The starting design is a nanobody (VHH) of 123 residues, modelled against a GIY-YIG nuclease family protein from Fulvivirga sedimenti.

Target sequence: MTGFFHVYILKCYDGIYYVGRTNDLYRRIKKHNNGEVEYTQSRRPVRMIYYCSFENQFLAIQFEKYLKSGSGRAFMKRHLI

Starting nanobody: QVQLVETGGGLVQAGGSLRLSCVASGGTSSISAMGWFRQAPGKERDFVAGINLDDSSTYYQDSVKGRFTISRDNAKNTVYLQMNSLKPEDTAVYYCKAVVRIGGNIFEPKDVWGRGTLVTVSS

Here is the predicted structure of the unmutated complex.
Amino acid sequence: MTGFFHVYILKCYDGIYYVGRTNDLYRRIKKHNNGEVEYTQSRRPVRMIYYCSFENQFLAIQFEKYLKSGSGRAFMKRHLI
Amino acid sequence: QVQLVETGGGLVQAGGSLRLSCVASGGTSSISAMGWFRQAPGKERDFVAGINLDDSSTYYQDSVKGRFTISRDNAKNTVYLQMNSLKPEDTAVYYCKAVVRIGGNIFEPKDVWGRGTLVTVSS
């Protein structure tokens, strides 16, 4: 979606979850599976299992930070994964 | 702490077979996945095969599909890599990796690597 900022969750083959942000979901998942993202390079293949979209970039940044916090991780476990 | 020991490497002729083993010890109930990686001289360490220990799903790099098989021992924290139809380009140091969940954490794991075992495939 043009003009939107996405916060996404990947499930790695090894059962580890990764939270990221992008303005191009298709290009970003390709980068992960091509080994171009250091954190997930050794955890490939990865599968995008959730995303949400914001018109406001600041809110996307804040939501990504939240999901990476202890309370955000509890929220993810309960509701998103 | 989790430790990994690889065995089974060696010299083999092209077309031959080898079976690698990786034995995990120390806190092994925390291991959620294991896999094999290889590093040829002058190259980066590259994924070969992986297994998710929760659901037993397996994953392979395209270049080894149909030739290599990853498997696990039901009662032990041992994974195997059966390597068939070996080619000279398979020559590398093969590393075992274990993904350890600390306190059940599925977001920030600890990766544990073995010391590697050399596989040399001669023409």
């Amino acid at each position: 979606m043009t003009g939107f900022f996405h916060v996404y969750i990947l499930k790695c083959y090894d059962g580890i979850y990764y939270v990221g942000r992008t303005n191009d979901l298709y290009r970003r998942i390709k980068k992960h599976n091509n080994g171009e993202v250091e954190y997930t390079q050794s955890r490939r293949p990865v599968r995008m299992i959730y995303y949400c979209s914001f018109e406001n970039q600041f809110l996307a940044i804040q939501f990504e930070k939240y999901l990476k916090s202890g309370s955000g991780r509890a929220f993810m476990k309960r509701h998103l994964i | 702490q989790v430790q990994l020991v690889e065995t089974g490497g060696g010299l083999v002729q092209a077309g031959g077979s080898l079976r690698l083993s990786c034995v995990a010890s120390g806190g092994t109930s925390s291991i959620s996945a294991m896999g094999w990686f290889r590093q040829a001289p002058g190259k980066e360490r590259d994924f070969v095969a992986g297994i998710n220990l929760d659901d037993s799903s397996t994953y392979y790099q395209d270049s080894v599909k149909g030739r290599f098989t990853i498997s696990r021992d039901n009662a032990k924290n041992t994974v195997y890599l059966q390597m068939n139809s070996l080619k000279p380009e398979d020559t590398a140091v093969y590393y075992c990796k274990a993904v350890v969940r600390i306190g059940g954490n599925i977001f920030e794991p600890k990766d544990v690597w073995g010391r590697g075992t050399l596989v040399t495939v001669s023409s």

Numbering runs sequentially along each chain, without an antibody scheme. All structures and outcomes here are computed predictions, not measurements, and real binding may differ.

CDR3 makes most of the contacts. Its I106 pairs backbone to backbone with the target's strand at Y17, and F107 lies between that tyrosine and the helical residues R73, M76 and K77. The binder's E108 and D111 form salt bridges with target R73 and R43, V99 and P109 rest against target I16, and K97 hydrogen-bonds to target S42. Outside CDR3, the binder's A33, N52 and Y59 meet the target loop carrying Y13 and D14.

Each variant is made from, and compared with, the best design so far, called the reference.

## Variant 1: V99G

With V99G in CDR3, the nanobody is predicted to bind more weakly. Valine packs against target D14 and I16, whereas glycine makes no lasting contact. Removing the side chain probably leaves a gap and loosens the loop. Binder D111 also ends up near the like-charged target D14.

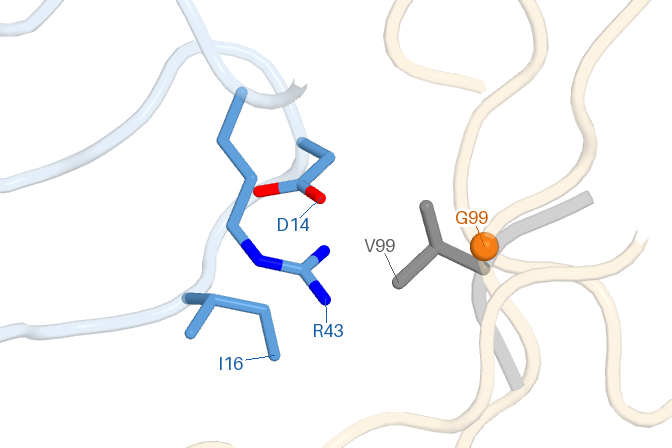
V99G beside target D14, I16 and R43, with the old side chain gray, the new one orange and target residues blue. Only one of the repeated predictions is pictured each time, with dashes for its possible hydrogen bonds; the description keeps to bonds found in a majority of the models.

## Variant 2: V99T and F107L

Together, V99T and F107L leave the score about level, so the reference stays. Threonine keeps valine's packing and adds a hydrogen bond to target D14. Leucine gives up target K77 and I81 but reaches V19 and K68, while binder E108 loses its salt bridge to target R73. Gains and losses may cancel.

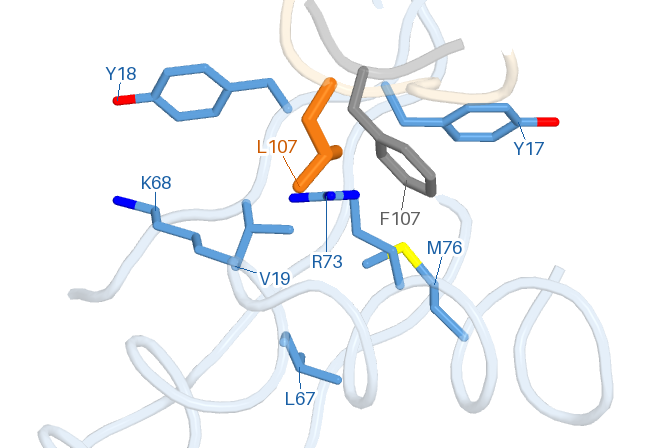
F107L among target Y17, Y18, V19, L67, K68, R73 and M76.

## Variant 3: E108I and P109T

The CDR3 pair E108I and P109T is far less likely to bind, by the model, which finds no reliable pose. The mutations remove both the glutamate paired with target R73 and the proline lying on target I16 and R43. Either loss could be responsible.

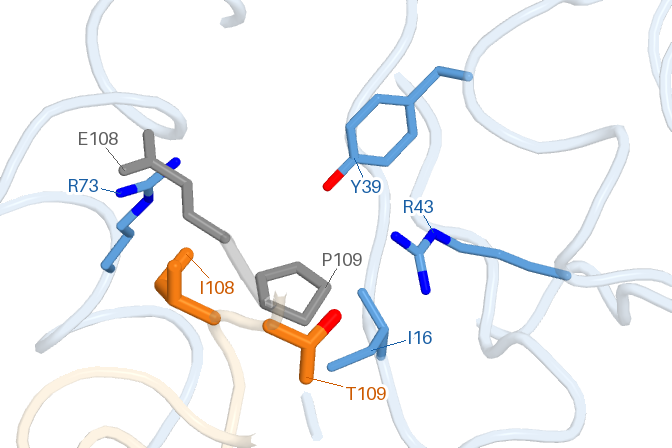
E108I and P109T laid onto the reference pose, near target I16, Y39, R43 and R73.

## Variant 4: S32T and F107L

Combining S32T in CDR1 with F107L is inferior by the score. Threonine hydrogen-bonds to the backbone of target D14, which serine only grazes. Leucine again shifts toward target V19 and K68, this time without the backbone hydrogen bond to target Y39, and binder E108 lets go of target R73. The cost cannot be assigned to either mutation alone.

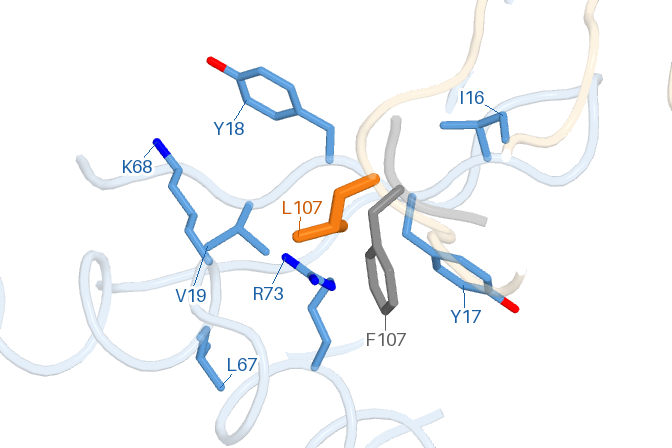
F107L with target I16, Y17, Y18, V19, L67, K68 and R73.

## Variant 5: S57E

S57E in CDR2 leaves predicted binding essentially unchanged, and it is not retained. Neither serine nor glutamate holds a steady contact with the target here, so the added charge seems to be simply tolerated.

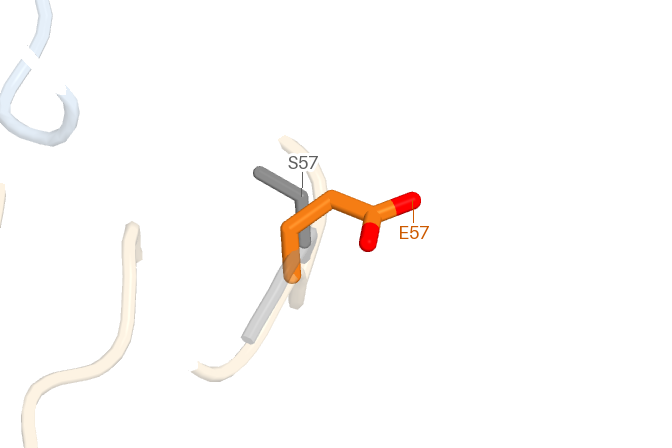
S57E, with no target residue close enough to be drawn.

## Variant 6: F107E

F107E makes binding much less likely, by the model. Phenylalanine packs against target Y17, M76 and I81 and along R73 and K77; with glutamate, the nanobody has no dependable placement. Despite the positive charges nearby, this site appears to need a nonpolar side chain.

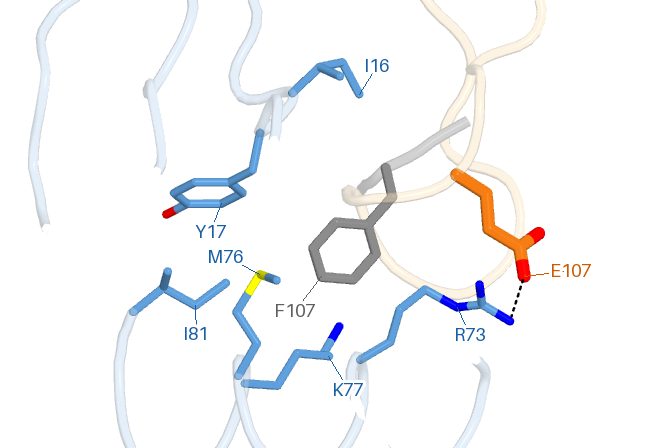
F107E against target I16, Y17, R73, M76, K77 and I81.

## Variant 7: E108W

The E108W variant is predicted to bind more weakly. Tryptophan still lies against target R73 but cannot form glutamate's salt bridge. In this setting, a large aromatic surface apparently does not make up for the charge pair.

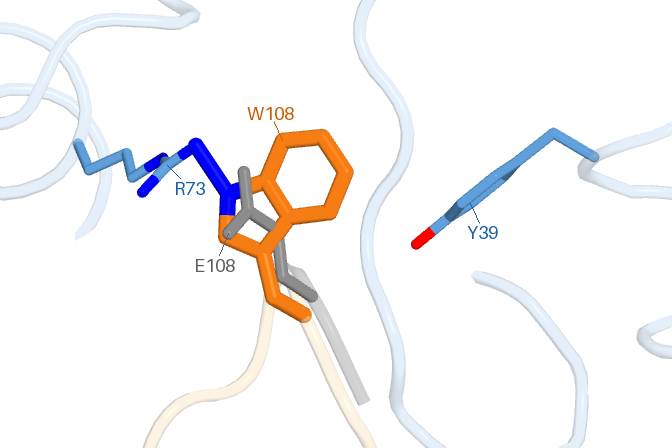
E108W near target Y39 and R73.

## Variant 8: G50W and I51N

By the score, G50W with I51N in CDR2 is far inferior, and no trustworthy pose emerges. Both original residues only brush target Y13, so lost contacts explain little. Tryptophan may not fit in glycine's place, or asparagine may disturb the nanobody's own hydrophobic packing.

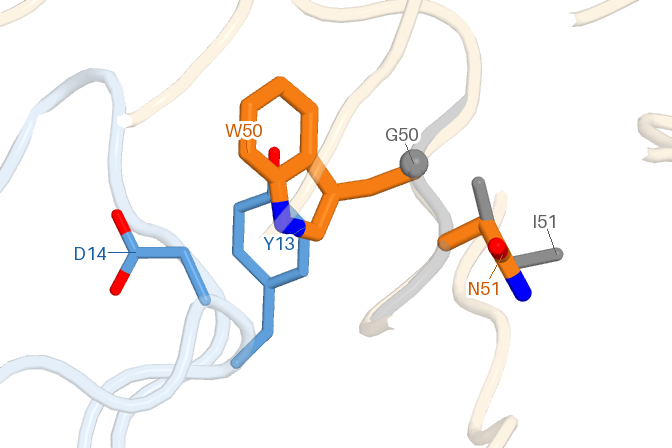
G50W and I51N laid onto the reference pose, near target Y13 and D14.

## Variant 9: S57E and V99T

With S57E and V99T together, the nanobody is predicted to bind more tightly, and this becomes the reference. Threonine, shaped much like valine, still packs on target D14 and I16, and its hydroxyl hydrogen-bonds to D14. Binder E57 has no steady partner, and D111 sits near the like charge of target D14. The new hydrogen bond is a plausible source of the gain, but V99T is never tested alone, and each mutation has already appeared in a neutral variant.

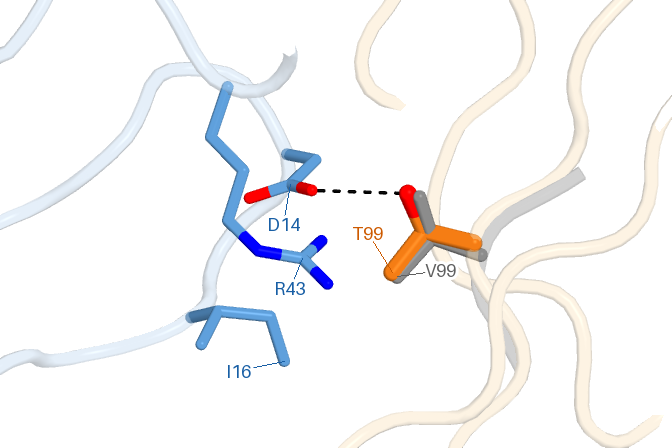
V99T beside target D14, I16 and R43.

## Variant 10: P109I

Predicted binding is much weaker with P109I. Isoleucine keeps proline's contact with target I16 but not R43. The effect spreads along CDR3: I106 loses its backbone pairing with target Y17, and F107 loses both Y17 and its hydrogen bond to target Y39. Proline's ring probably holds the loop in the shape these contacts require.

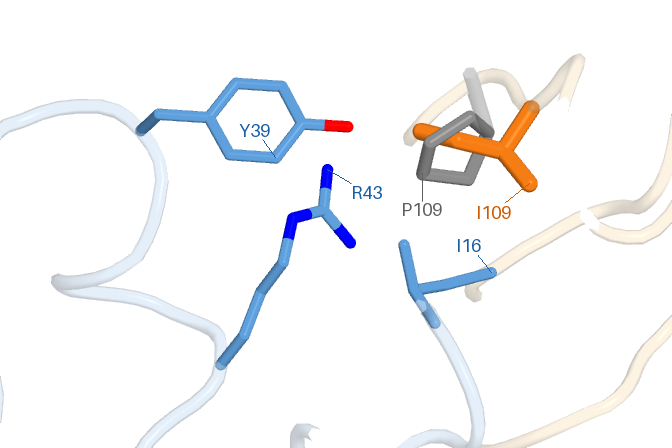
P109I near target I16, Y39 and R43.

## Variant 11: A33G

A33G in CDR1 is superior by the score and joins S57E and V99T in the reference. Alanine packs on target D14, whereas glycine forms a backbone-to-backbone hydrogen bond with it. Losing the methyl group seems to let the chains approach more closely. Binder S32 now packs on target G15, framework F47 meets target Y13, and D55 forms a salt bridge with target K11. These gains apparently outweigh the packing lost at target S42, K77 and R73.

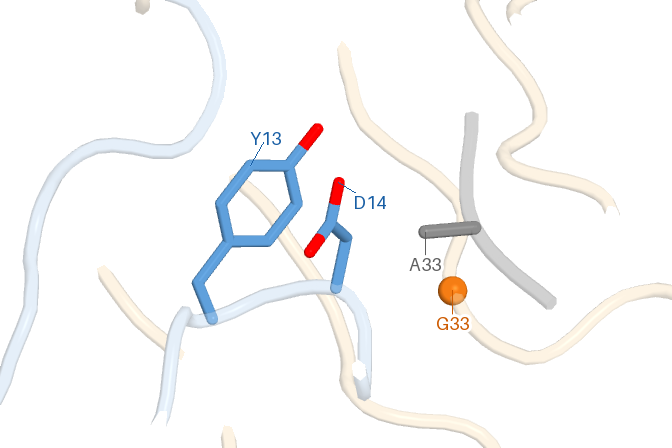
A33G next to target Y13 and D14.

## Variant 12: N52R and P109N

N52R in CDR2, paired with P109N, is far less likely to bind, by the model. Arginine keeps asparagine's hydrogen bond to the backbone of target Y13 and spreads along K11 to G15, but brings positive charge near target K11 and R47. The binder's D55 salt bridge disappears, as do the contacts of S32 and R101 with target G15. N109 hydrogen-bonds to target Y39 and R43, yet lacks proline's rigidity. Repulsion, a looser loop or both may outweigh the added contacts.

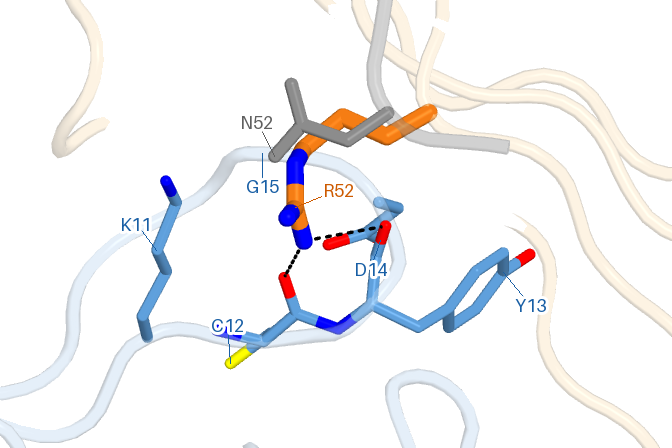
N52R alongside target K11, C12, Y13, D14 and G15.

## Variant 13: G33V

G33V is far inferior by the score. Where glycine bonds to the backbone of target D14, valine leaves the model without a convincing pose. The order of glycine, then alanine, then valine suggests that there is very little room here.

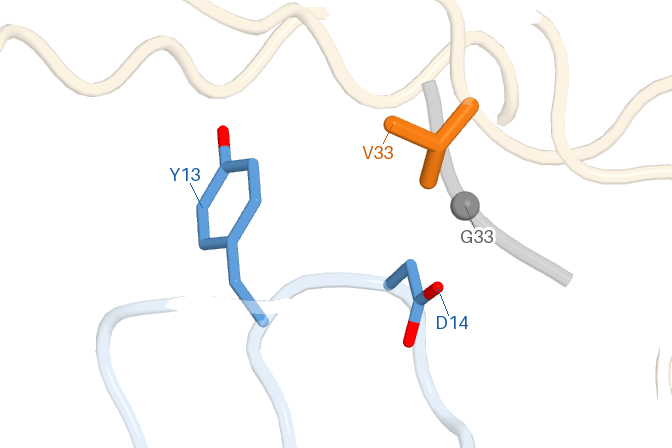
G33V next to target Y13 and D14.

## Variant 14: S32N

The model predicts much weaker binding for S32N. Asparagine keeps serine's hydrogen bond to the backbone of target D14 but loses the packing on G15. Binder G33 and R101 also lose their hydrogen bonds to the target backbone. The larger side chain probably disturbs the close fit, and renewed CDR3 contacts with target K77 and R73 do not compensate.

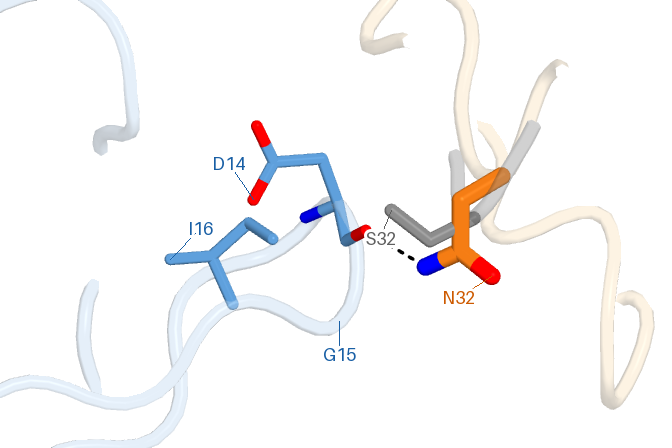
S32N near target D14, G15 and I16.

## Variant 15: S32R

S32R is also predicted to bind much more weakly. Arginine might seem a natural partner for target D14, but it hardly reaches it and loses serine's contacts. Binder G33, F47 and D55 release target D14, Y13 and K11, while the packing given up with A33G returns. Bulk here seems to undo the closer approach.

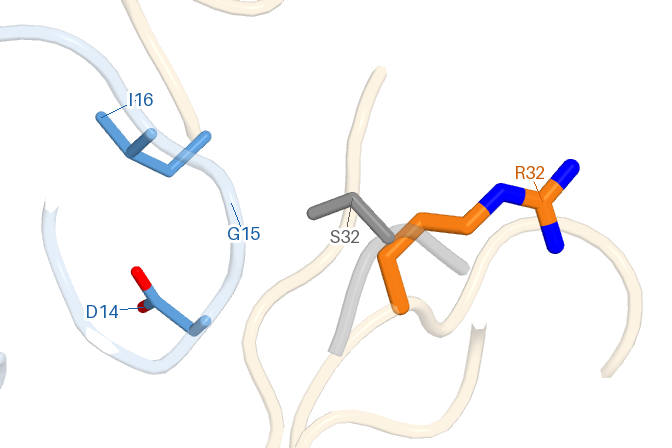
S32R near target D14, G15 and I16.

## Variant 16: F107L

On its own, F107L is more likely to bind, by the model, and is carried into the reference. Leucine keeps phenylalanine's packing on target Y17, V19 and R73 and adds K68, while giving up M76 and the backbone hydrogen bond to Y39. Its branched side chain may fit better between strand and helix, though the contacts alone do not explain the gain. Its earlier appearances, neutral and unfavorable, came with other mutations and a different reference.

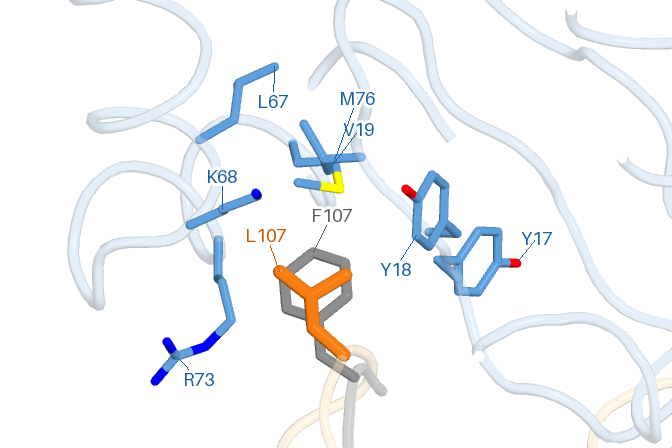
F107L among target Y17, Y18, V19, L67, K68, R73 and M76.

## Variant 17: R101S

With R101S in CDR3, binding becomes far less likely, by the model. Arginine hydrogen-bonds to the backbone of target G15, whereas serine merely skims target I16. The short side chain presumably cannot span the distance.

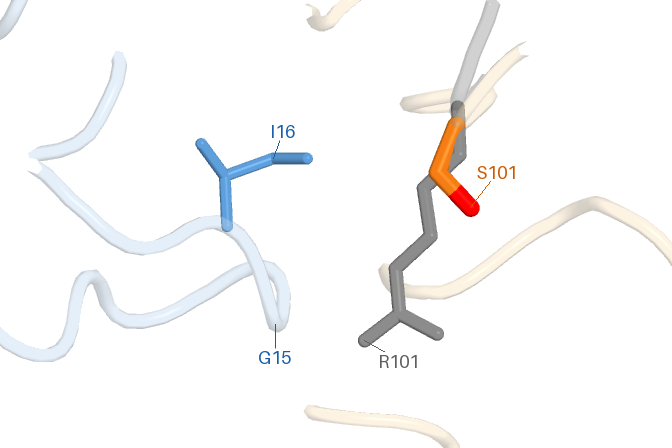
R101S near target G15 and I16.

## Variant 18: P109F

P109F proves far inferior by the score. Phenylalanine keeps proline's contacts with target I16 and R43 and adds Y39, but binder K97 loses its hydrogen bond to the target S42 side chain. As with isoleucine, hydrophobic packing seems unable to replace proline's control of the backbone.

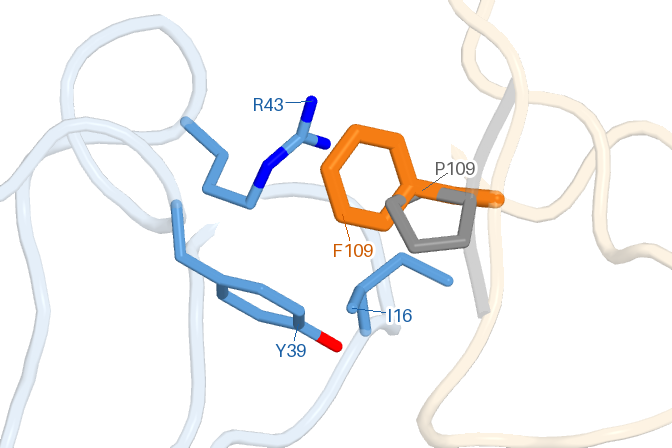
P109F near target I16, Y39 and R43.

## The resulting design

The best design overall is variant 16, carrying A33G, S57E, V99T and F107L. It is predicted to bind much more tightly than the start, with a confidently modelled interface in which E57 now joins D55 in pairing with target K11.

Final nanobody: QVQLVETGGGLVQAGGSLRLSCVASGGTSSISGMGWFRQAPGKERDFVAGINLDDSETYYQDSVKGRFTISRDNAKNTVYLQMNSLKPEDTAVYYCKATVRIGGNILEPKDVWGRGTLVTVSS

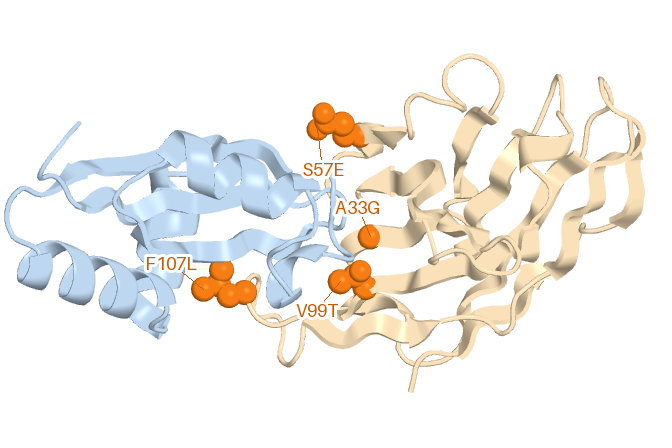
The whole final complex, with the target pale blue, the binder pale orange and side chains that differ from the start as orange spheres.

## What this target wants

The predictions favor a close approach to the backbone of target D14 and G15. That means glycine at binder position 33, a small serine at 32, and the long reach of arginine at 101. Threonine at 99 suits the mixed surface of target D14 and I16, offering both packing and a hydrogen bond.

Further along CDR3, the model favors I106 paired with target Y17, a nonpolar residue at 107 (leucine in the final setting), and proline at 109, since every variant replacing it fares far worse. Around this core, binder F47 and Y59 cover target Y13 and P45, K97 engages target D14 and S42, and acidic residues at 55, 57 and 111 meet target K11 and R43.

The changes to avoid, by these predictions, are bulk at 32 or 33, truncation at 99 or 101, negative charge at 107 and tryptophan at 108. G50W, I51N and N52R are also suspect, though each is tested only as part of a pair. Added contacts do not reliably help when the close backbone fit is lost.